# Nanobody mutations at the interface with a DUF4760 domain-containing protein

The target was a bacterial DUF4760 domain-containing protein.

Target sequence: MQCIELIQQISALIGIWLAIYGINSWRREHVGKRQLELAEDTLAQFYEAADAIKHIRHPASTSEETDTVKRGEGESNTQFQARKNASVVFYRYNQYQELFNKIHASRYRFMAQIGKAKSKPFDDLREIVNEIEVAARTLARLWARDHFRTDEQWEKHRAQVEKYEAVFWEGIAGDDTINPQMKRVIEEIEATCSEIIAGRAKPHGFLNLKLGGRN

Starting nanobody, numbered sequentially along the chain: QVQLVETGGGLVQTGGSLRLSCKASGRTFSIYIMGWFRQAPGKERDFVAKIRWPGGYTTYADSVKGRFTISRDNASNMVYLLMNNLKPEDTAVYYCAASTYFGKSGVPTEDYDYWGQGTQVTVSS

The predicted pose of the binder on its target:
Amino acid sequence: MQCIELIQQISALIGIWLAIYGINSWRREHVGKRQLELAEDTLAQFYEAADAIKHIRHPASTSEETDTVKRGEGESNTQFQARKNASVVFYRYNQYQELFNKIHASRYRFMAQIGKAKSKPFDDLREIVNEIEVAARTLARLWARDHFRTDEQWEKHRAQVEKYEAVFWEGIAGDDTINPQMKRVIEEIEATCSEIIAGRAKPHGFLNLKLGGRN
Amino acid sequence: QVQLVETGGGLVQTGGSLRLSCKASGRTFSIYIMGWFRQAPGKERDFVAKIRWPGGYTTYADSVKGRFTISRDNASNMVYLLMNNLKPEDTAVYYCAASTYFGKSGVPTEDYDYWGQGTQVTVSS
């Protein structure tokens, strides 16, 4: 019967279209949940990183924070004290190594799921950490008076020491460039993550197919 | 907490020398700046000298430059003020001060978190 065969063919096409829509809805919801999770986790990690950097740069320290350094063979007292004082940054950073490793891993997931253009805050954060590390390694040498052969060499580098000290310690000096950089990083990642979070907060249909679930 | 105890004050004749000592006690916080101030009767507390750590950089008030020397013994947490060629105008109560924060200039009194009780230095004619 030509009518019955036509109805059967139309029903099969409708069934295929419903299956396609169900699969597409399920894929959109699954991807959306992963993106939302990534955005929330990333934003939390960046807030933790901001607090970690404040701690790392905190201008007051304890003797426990410097106890991890032993005087080397042939190392003068001034060289030892320079390394000891600089080691505070490395001691504190080491407490957050797992956090910064997670942020580094999240960068690649962010590039893949959100977009490469949105990953700039990760690069800027890494540069902030690099600046602090460079300052600490440099001050480990430059704080030692006997690293220099003459009084002229010692006095000549004083401005350089002060420049690195402004990076090493949080903003009691007027020249702190780290806190403004960190503020910009947070604002940028907030803007990106808030867009993703707000987009996933929109109302969803109350009925979803089992395969697709929802859009 | 940091506690500061000054010693070495006393009476000395014009042209004489005196060495003040300040012992910092308290193991919890690093001390980044130690300074000496003095207060003559009826005057404000004036900056004399500071030494900062790390680096060992020193700064002196113009009135004492060349006559006074500040030094620090890292092993004992002691700071010293060697005062040579003393004059009657150096007569004052001398205070030891410490900052546990880096990045302060160490010249104004508000940069210091901890203060000693003071020791009297009297320079006679």

All structures and binding effects described here were computed, and confirming them would take experiments.

## CDR1 and CDR2

The first step changed binder isoleucine 33 to alanine, at a CDR1 position with no lasting target contact. The mutation was predicted to improve binding, and the variant became the template, the best design so far and the basis for comparison. Ala33 also stayed clear of the target, but binder Tyr57 gained a hydrogen bond to the backbone of target Trp154 and contacts with Glu155 and Val161. The smaller side chain may have let CDR2 settle differently.

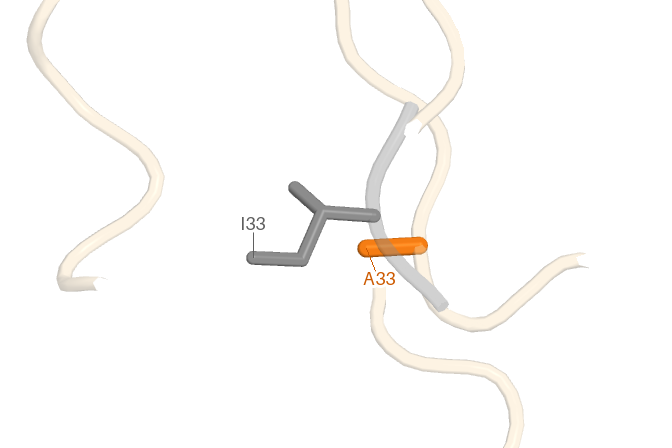
Binder isoleucine 33 to alanine, with the old side chain gray and the new one orange; target residues, blue in close-ups, were too distant to draw. Only one of the repeated predictions is pictured each time, with dashes for its possible hydrogen bonds; the text goes by what most predictions agree on, which may be fewer bonds.

Next, binder tyrosine 57 was changed to tryptophan. This CDR2 tyrosine lay against target Trp154, Glu155, Arg158 and Val161 and hydrogen-bonded to the Trp154 backbone. The variant scored far below the template and could not be placed reliably on the target. The larger indole may have fitted poorly against this helix.

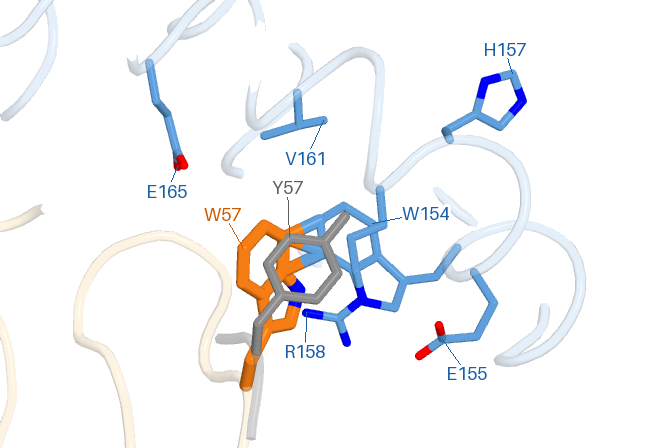
Binder tyrosine 57 to tryptophan, near target Trp154, Glu155, Arg158 and Val161.

Binder phenylalanine 29 to isoleucine was paired with glycine 56 to tyrosine. Phe29 in CDR1 rested on target Thr62, while Gly56 in CDR2 grazed Trp154. Together they were predicted to impair binding severely. No dependable complex emerged; either the lost ring at 29 or the added bulk at 56 could have been responsible.

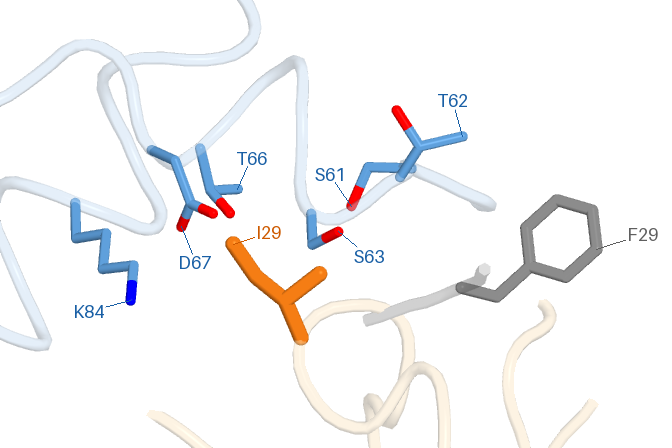
Binder phenylalanine 29 to isoleucine, overlaid on the template's pose near target Ser61, Thr62 and Ser63.

## The edge of CDR3

Binder lysine 104, which only brushed target Ile172, was mutated to isoleucine. The result fell far below the template, with no reliable binding arrangement. So marginal a contact did not explain the size of the loss.

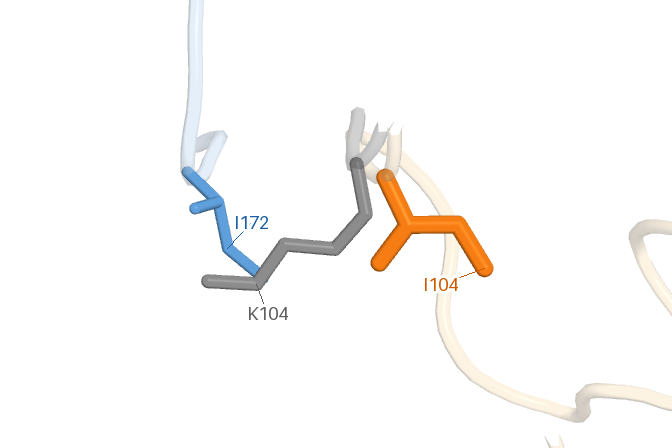
Binder lysine 104 to isoleucine, beside target Ile172.

## The surfaces around target Ser61 and Trp143

One step combined binder serine 30 to threonine with glycine 55 to methionine. Ser30 shared a backbone-to-backbone hydrogen bond with target Ser61, and the Gly55 backbone bonded to Trp154. The pair scored below the template. Met55 kept its backbone bond and reached target Trp143, Arg145 and Phe148, and binder Arg52 gained a salt bridge to Glu162, but Thr30 only skimmed Ser61. Losing that backbone pairing may have outweighed the gains.

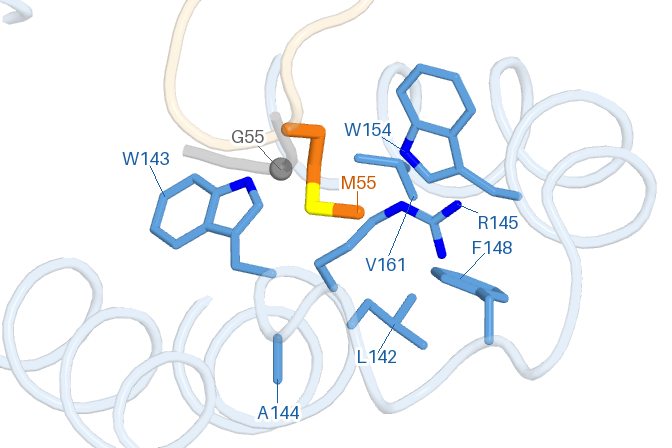
Binder glycine 55 to methionine, among target Trp143, Arg145, Phe148 and Trp154.

Binder serine 30 to arginine and glycine 55 to proline followed, starting from the same bonds to target Ser61 and Trp154. This combination was predicted to improve binding, and both mutations entered the template. Arg30 retained the backbone pairing, lay along target Ser61 and Thr62, and hydrogen-bonded to Thr66 and Asn85. Pro55 exchanged the Trp154 bond for contact with Trp143. Elsewhere, binder Phe102 gained a backbone hydrogen bond with target Pro59, Pro54 left target Trp169, and Tyr57 lost its Trp154 hydrogen bond and Glu155 contact. Arginine's reach toward polar partners, proline's stiffening of CDR2, or both may have helped.

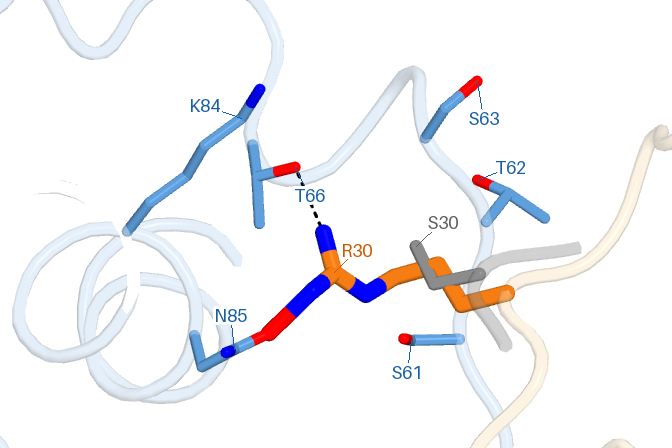
Binder serine 30 to arginine, with target Ser61, Thr62, Thr66 and Asn85.

Binder tyrosine 32 was then changed to phenylalanine, and proline 54 to isoleucine. Tyr32 hydrogen-bonded to target Ser61 and leaned on Trp169; Pro54 sat against Asn85 and Trp143. The variant scored below the template. Phe32 still met Trp169 but lacked the hydroxyl for Ser61, Ile54 added target Gln81 and Ala82, and binder Phe102 lost its backbone bond with Pro59. Broader packing apparently did not repay the missing hydrogen bonds.

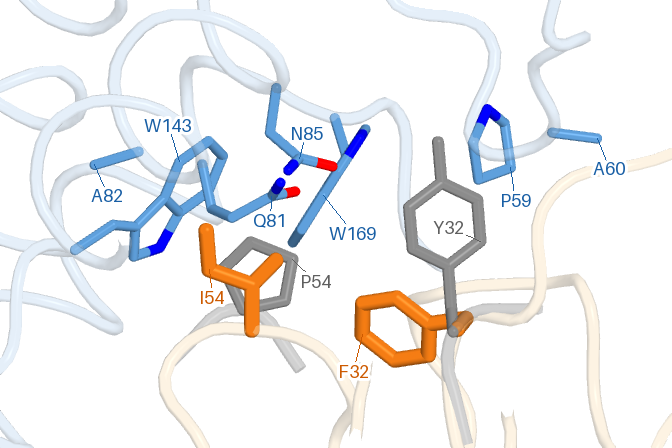
Binder proline 54 to isoleucine and tyrosine 32 to phenylalanine, with target Gln81, Asn85, Trp143 and Trp169.

## CDR3 and the CDR2 turn

Binder lysine 104 to isoleucine was tested on the updated template, where the lysine had no persistent target contact. It was predicted to impair binding. Ile104 found no partner either, although binder Arg52 gained a salt bridge to target Glu162 and Pro55 met Trp154. The contacts left the loss unexplained; a probably exposed position may have suited a charged side chain better than a hydrophobic one.

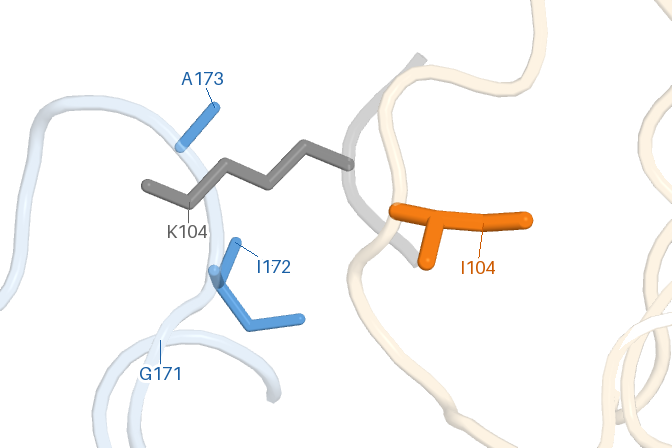
Binder lysine 104 to isoleucine, near target Gly171, Ile172 and Ala173.

Also in CDR3, tyrosine 101 to threonine accompanied phenylalanine 102 to tyrosine. Binder Tyr101 covered target Pro59 and Ala60, while Phe102 paired with the Pro59 backbone and contacted Glu165, Trp169 and Ile172. This design scored far below the template. Thr101 lost Ala60, and Tyr102 hydrogen-bonded to Glu165 but lost Ile172. Binder Arg52 and Pro54 picked up target Glu162 and Trp169, respectively. Adding hydroxyls to a largely nonpolar patch may have been costly, though neither mutation was tested alone.

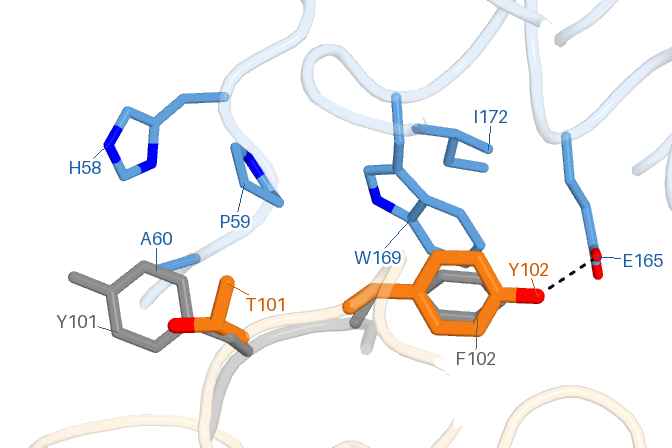
Binder phenylalanine 102 to tyrosine and tyrosine 101 to threonine, with target Pro59, Ala60, Glu165, Trp169 and Ile172.

In CDR2, binder glycine 56, lightly touching target Trp154, was changed to isoleucine. The mutation was predicted to impair binding greatly, and the binder's placement became uncertain. Together with the earlier variant carrying tyrosine here, this suggested that the turn needed glycine's small size or backbone freedom.

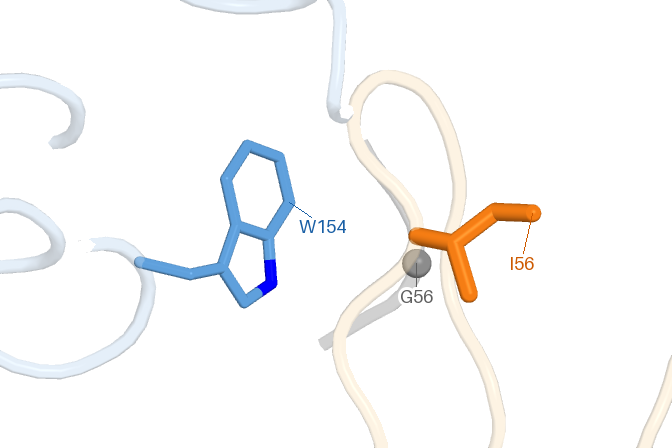
Binder glycine 56 to isoleucine, beside target Trp154.

The following step changed binder tyrosine 101 to valine and serine 105 to glycine. Tyr101 lay over target Pro59 and Ala60, whereas Ser105 had no stable partner. The variant scored above the template and replaced it. Val101 touched only Pro59, and Gly105 remained off the target. Binder Phe102 now also pressed against Pro59, and Arg30 against Thr66, though close to the like charge of target Lys84. A compact nonpolar residue at 101 or flexibility at 105 may have allowed closer seating.

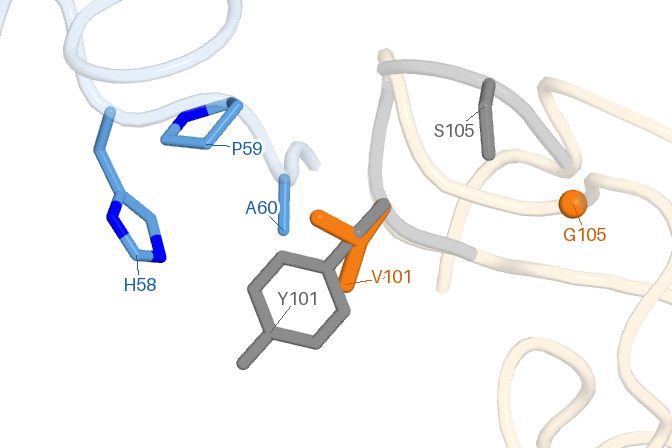
Binder tyrosine 101 to valine and serine 105 to glycine, with target His58, Pro59 and Ala60.

## Target Pro59 to Thr66 and the Trp154 helix

Binder arginine 30 to serine was combined with valine 101 to phenylalanine. Arg30 ran along target Ser61, Thr62, Ser63 and Thr66 and hydrogen-bonded to Thr66 and Asn85; Val101 touched Pro59. The two mutations were predicted to impair binding. Ser30 bonded only to Ser61, Phe101 contacted Pro59 and Ala60, and binder Arg27 lost its backbone bond to target Ser63. The reduced CDR1 network was a plausible cause, although the ring at 101 could have contributed.

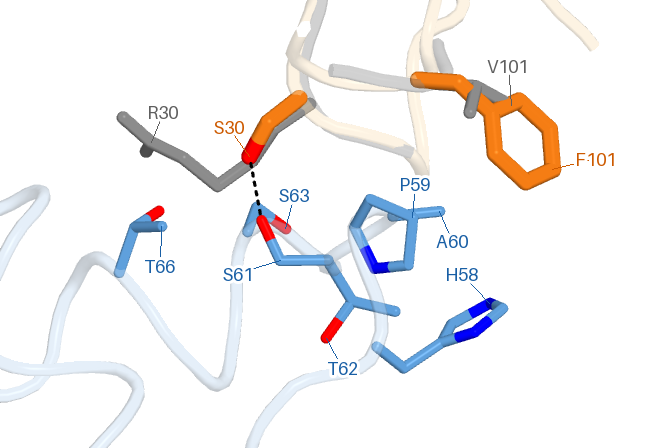
Binder arginine 30 to serine and valine 101 to phenylalanine, with target Pro59, Ala60, Ser61 and Thr66.

Binder tyrosine 57, by now resting on target Trp154 and Arg158, was mutated to histidine. The design scored far below the template and yielded no trustworthy complex. A smaller, more polar ring probably could not reproduce tyrosine's fit against these side chains.

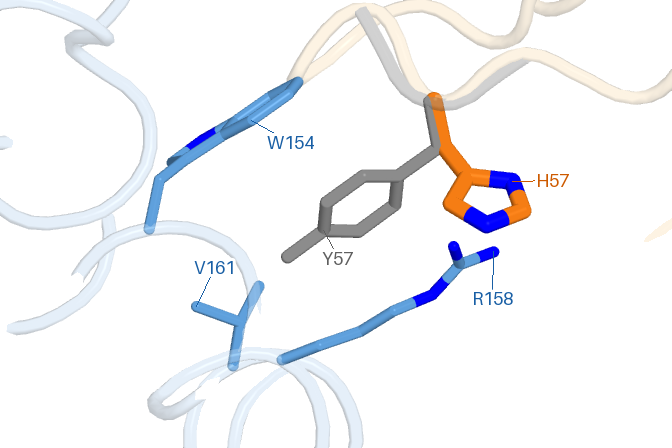
Binder tyrosine 57 to histidine, overlaid on the template's pose beside target Trp154, Arg158 and Val161.

Another step changed binder arginine 27 to histidine and arginine 52 to tyrosine. The Arg27 backbone bonded to target Ser63, and Arg52 formed a salt bridge with Glu165. The pair was predicted to impair binding sharply, leaving the complex poorly defined. Removing the salt bridge seemed the likelier cause, since histidine could in principle keep a backbone bond, but the effects were not separated.

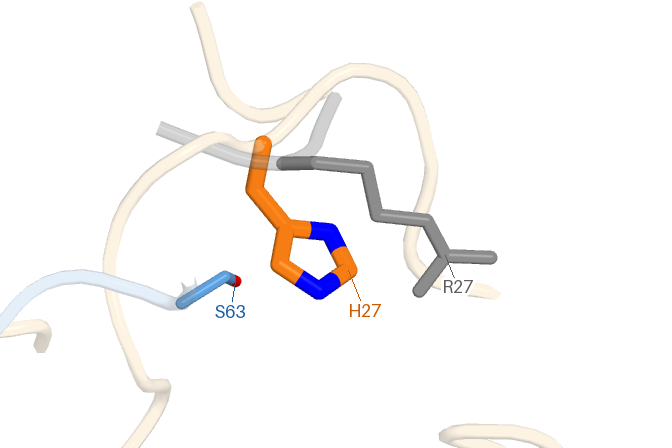
Binder arginine 27 to histidine, superimposed on the template's pose beside target Ser63.

Binder tyrosine 57 to valine replaced the ring lying against target Trp154 and Arg158 with a short, branched side chain. It scored far below the template. The nanobody adopted a different pose, in which Val57 made no sustained target contact. With tryptophan and histidine also disfavored, the site appeared to require tyrosine's particular shape or hydroxyl.

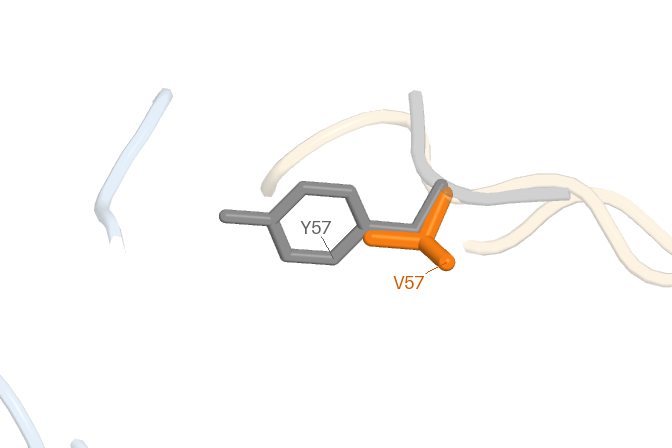
Binder tyrosine 57 to valine, with the old binder laid onto the new pose and no target residue near enough to draw.

Binder arginine 27 to asparagine was tested with valine 101 to glutamine. Arg27 bonded through its backbone to target Ser63, and Val101 sat against Pro59. These mutations were predicted to impair binding heavily, and no convincing placement resulted. A polar amide may have suited Pro59 poorly, though the change at 27 could also have mattered.

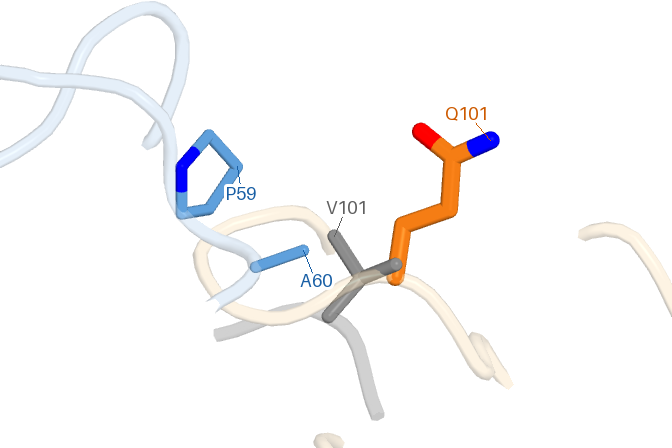
Binder valine 101 to glutamine, near target Pro59 and Ala60.

Binder phenylalanine 29 to leucine was paired with proline 55 to tryptophan. Phe29 made only glancing contact with target Ser61 and Thr62, while Pro55 rested on Trp143. The variant scored far below the template, without a well-defined complex. Tryptophan may have crowded or loosened the CDR2 turn, or leucine may have given CDR1 less internal support.

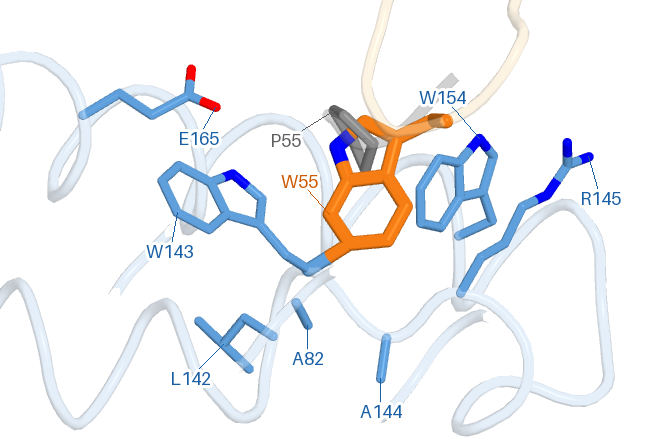
Binder proline 55 to tryptophan, among target Leu142, Trp143, Arg145 and Trp154.

## The whole interface

The best design scored far above the starting nanobody and had a confidently predicted interface. It carried serine 30 to arginine, isoleucine 33 to alanine, glycine 55 to proline, tyrosine 101 to valine and serine 105 to glycine.

Final nanobody: QVQLVETGGGLVQTGGSLRLSCKASGRTFRIYAMGWFRQAPGKERDFVAKIRWPPGYTTYADSVKGRFTISRDNASNMVYLLMNNLKPEDTAVYYCAASTVFGKGGVPTEDYDYWGQGTQVTVSS

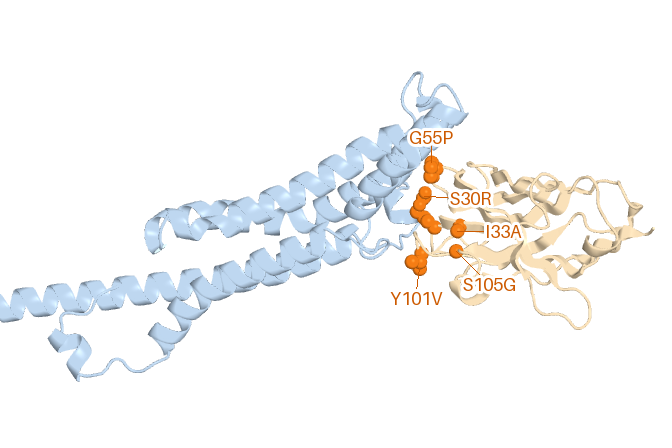
The final complex, with the target pale blue, the binder pale orange and side chains that differ from the start as orange spheres.

In CDR1, the predictions favored backbone hydrogen bonds from binder positions 27 and 30 to target Ser63 and Ser61, a long polar arginine at 30 reaching Thr66 and Asn85, and a tyrosine at 32 linking Ser61 and Trp169. In CDR2, they favored a positive Arg52 opposite target Glu165, compact prolines at 54 and 55 against Trp143, glycine at 56, and tyrosine at 57 against Trp154 and Arg158. In CDR3, they favored a small nonpolar residue at 101 on target Pro59 and phenylalanine at 102 among Pro59, Glu165, Trp169 and Ile172. Away from direct contact, binder Ala33, Lys104 and Gly105 were preferred. Only the preferences at 33, 56, 57 and 104 rested on single mutations.

The predictions argued against bulk at binder position 56, replacement of Tyr57, isoleucine at 104 and, less certainly, added polarity at 101 and 102 or large residues at 54 and 55. They also disfavored designs that gained side-chain contacts while giving up backbone pairing with target Pro59 or Ser61.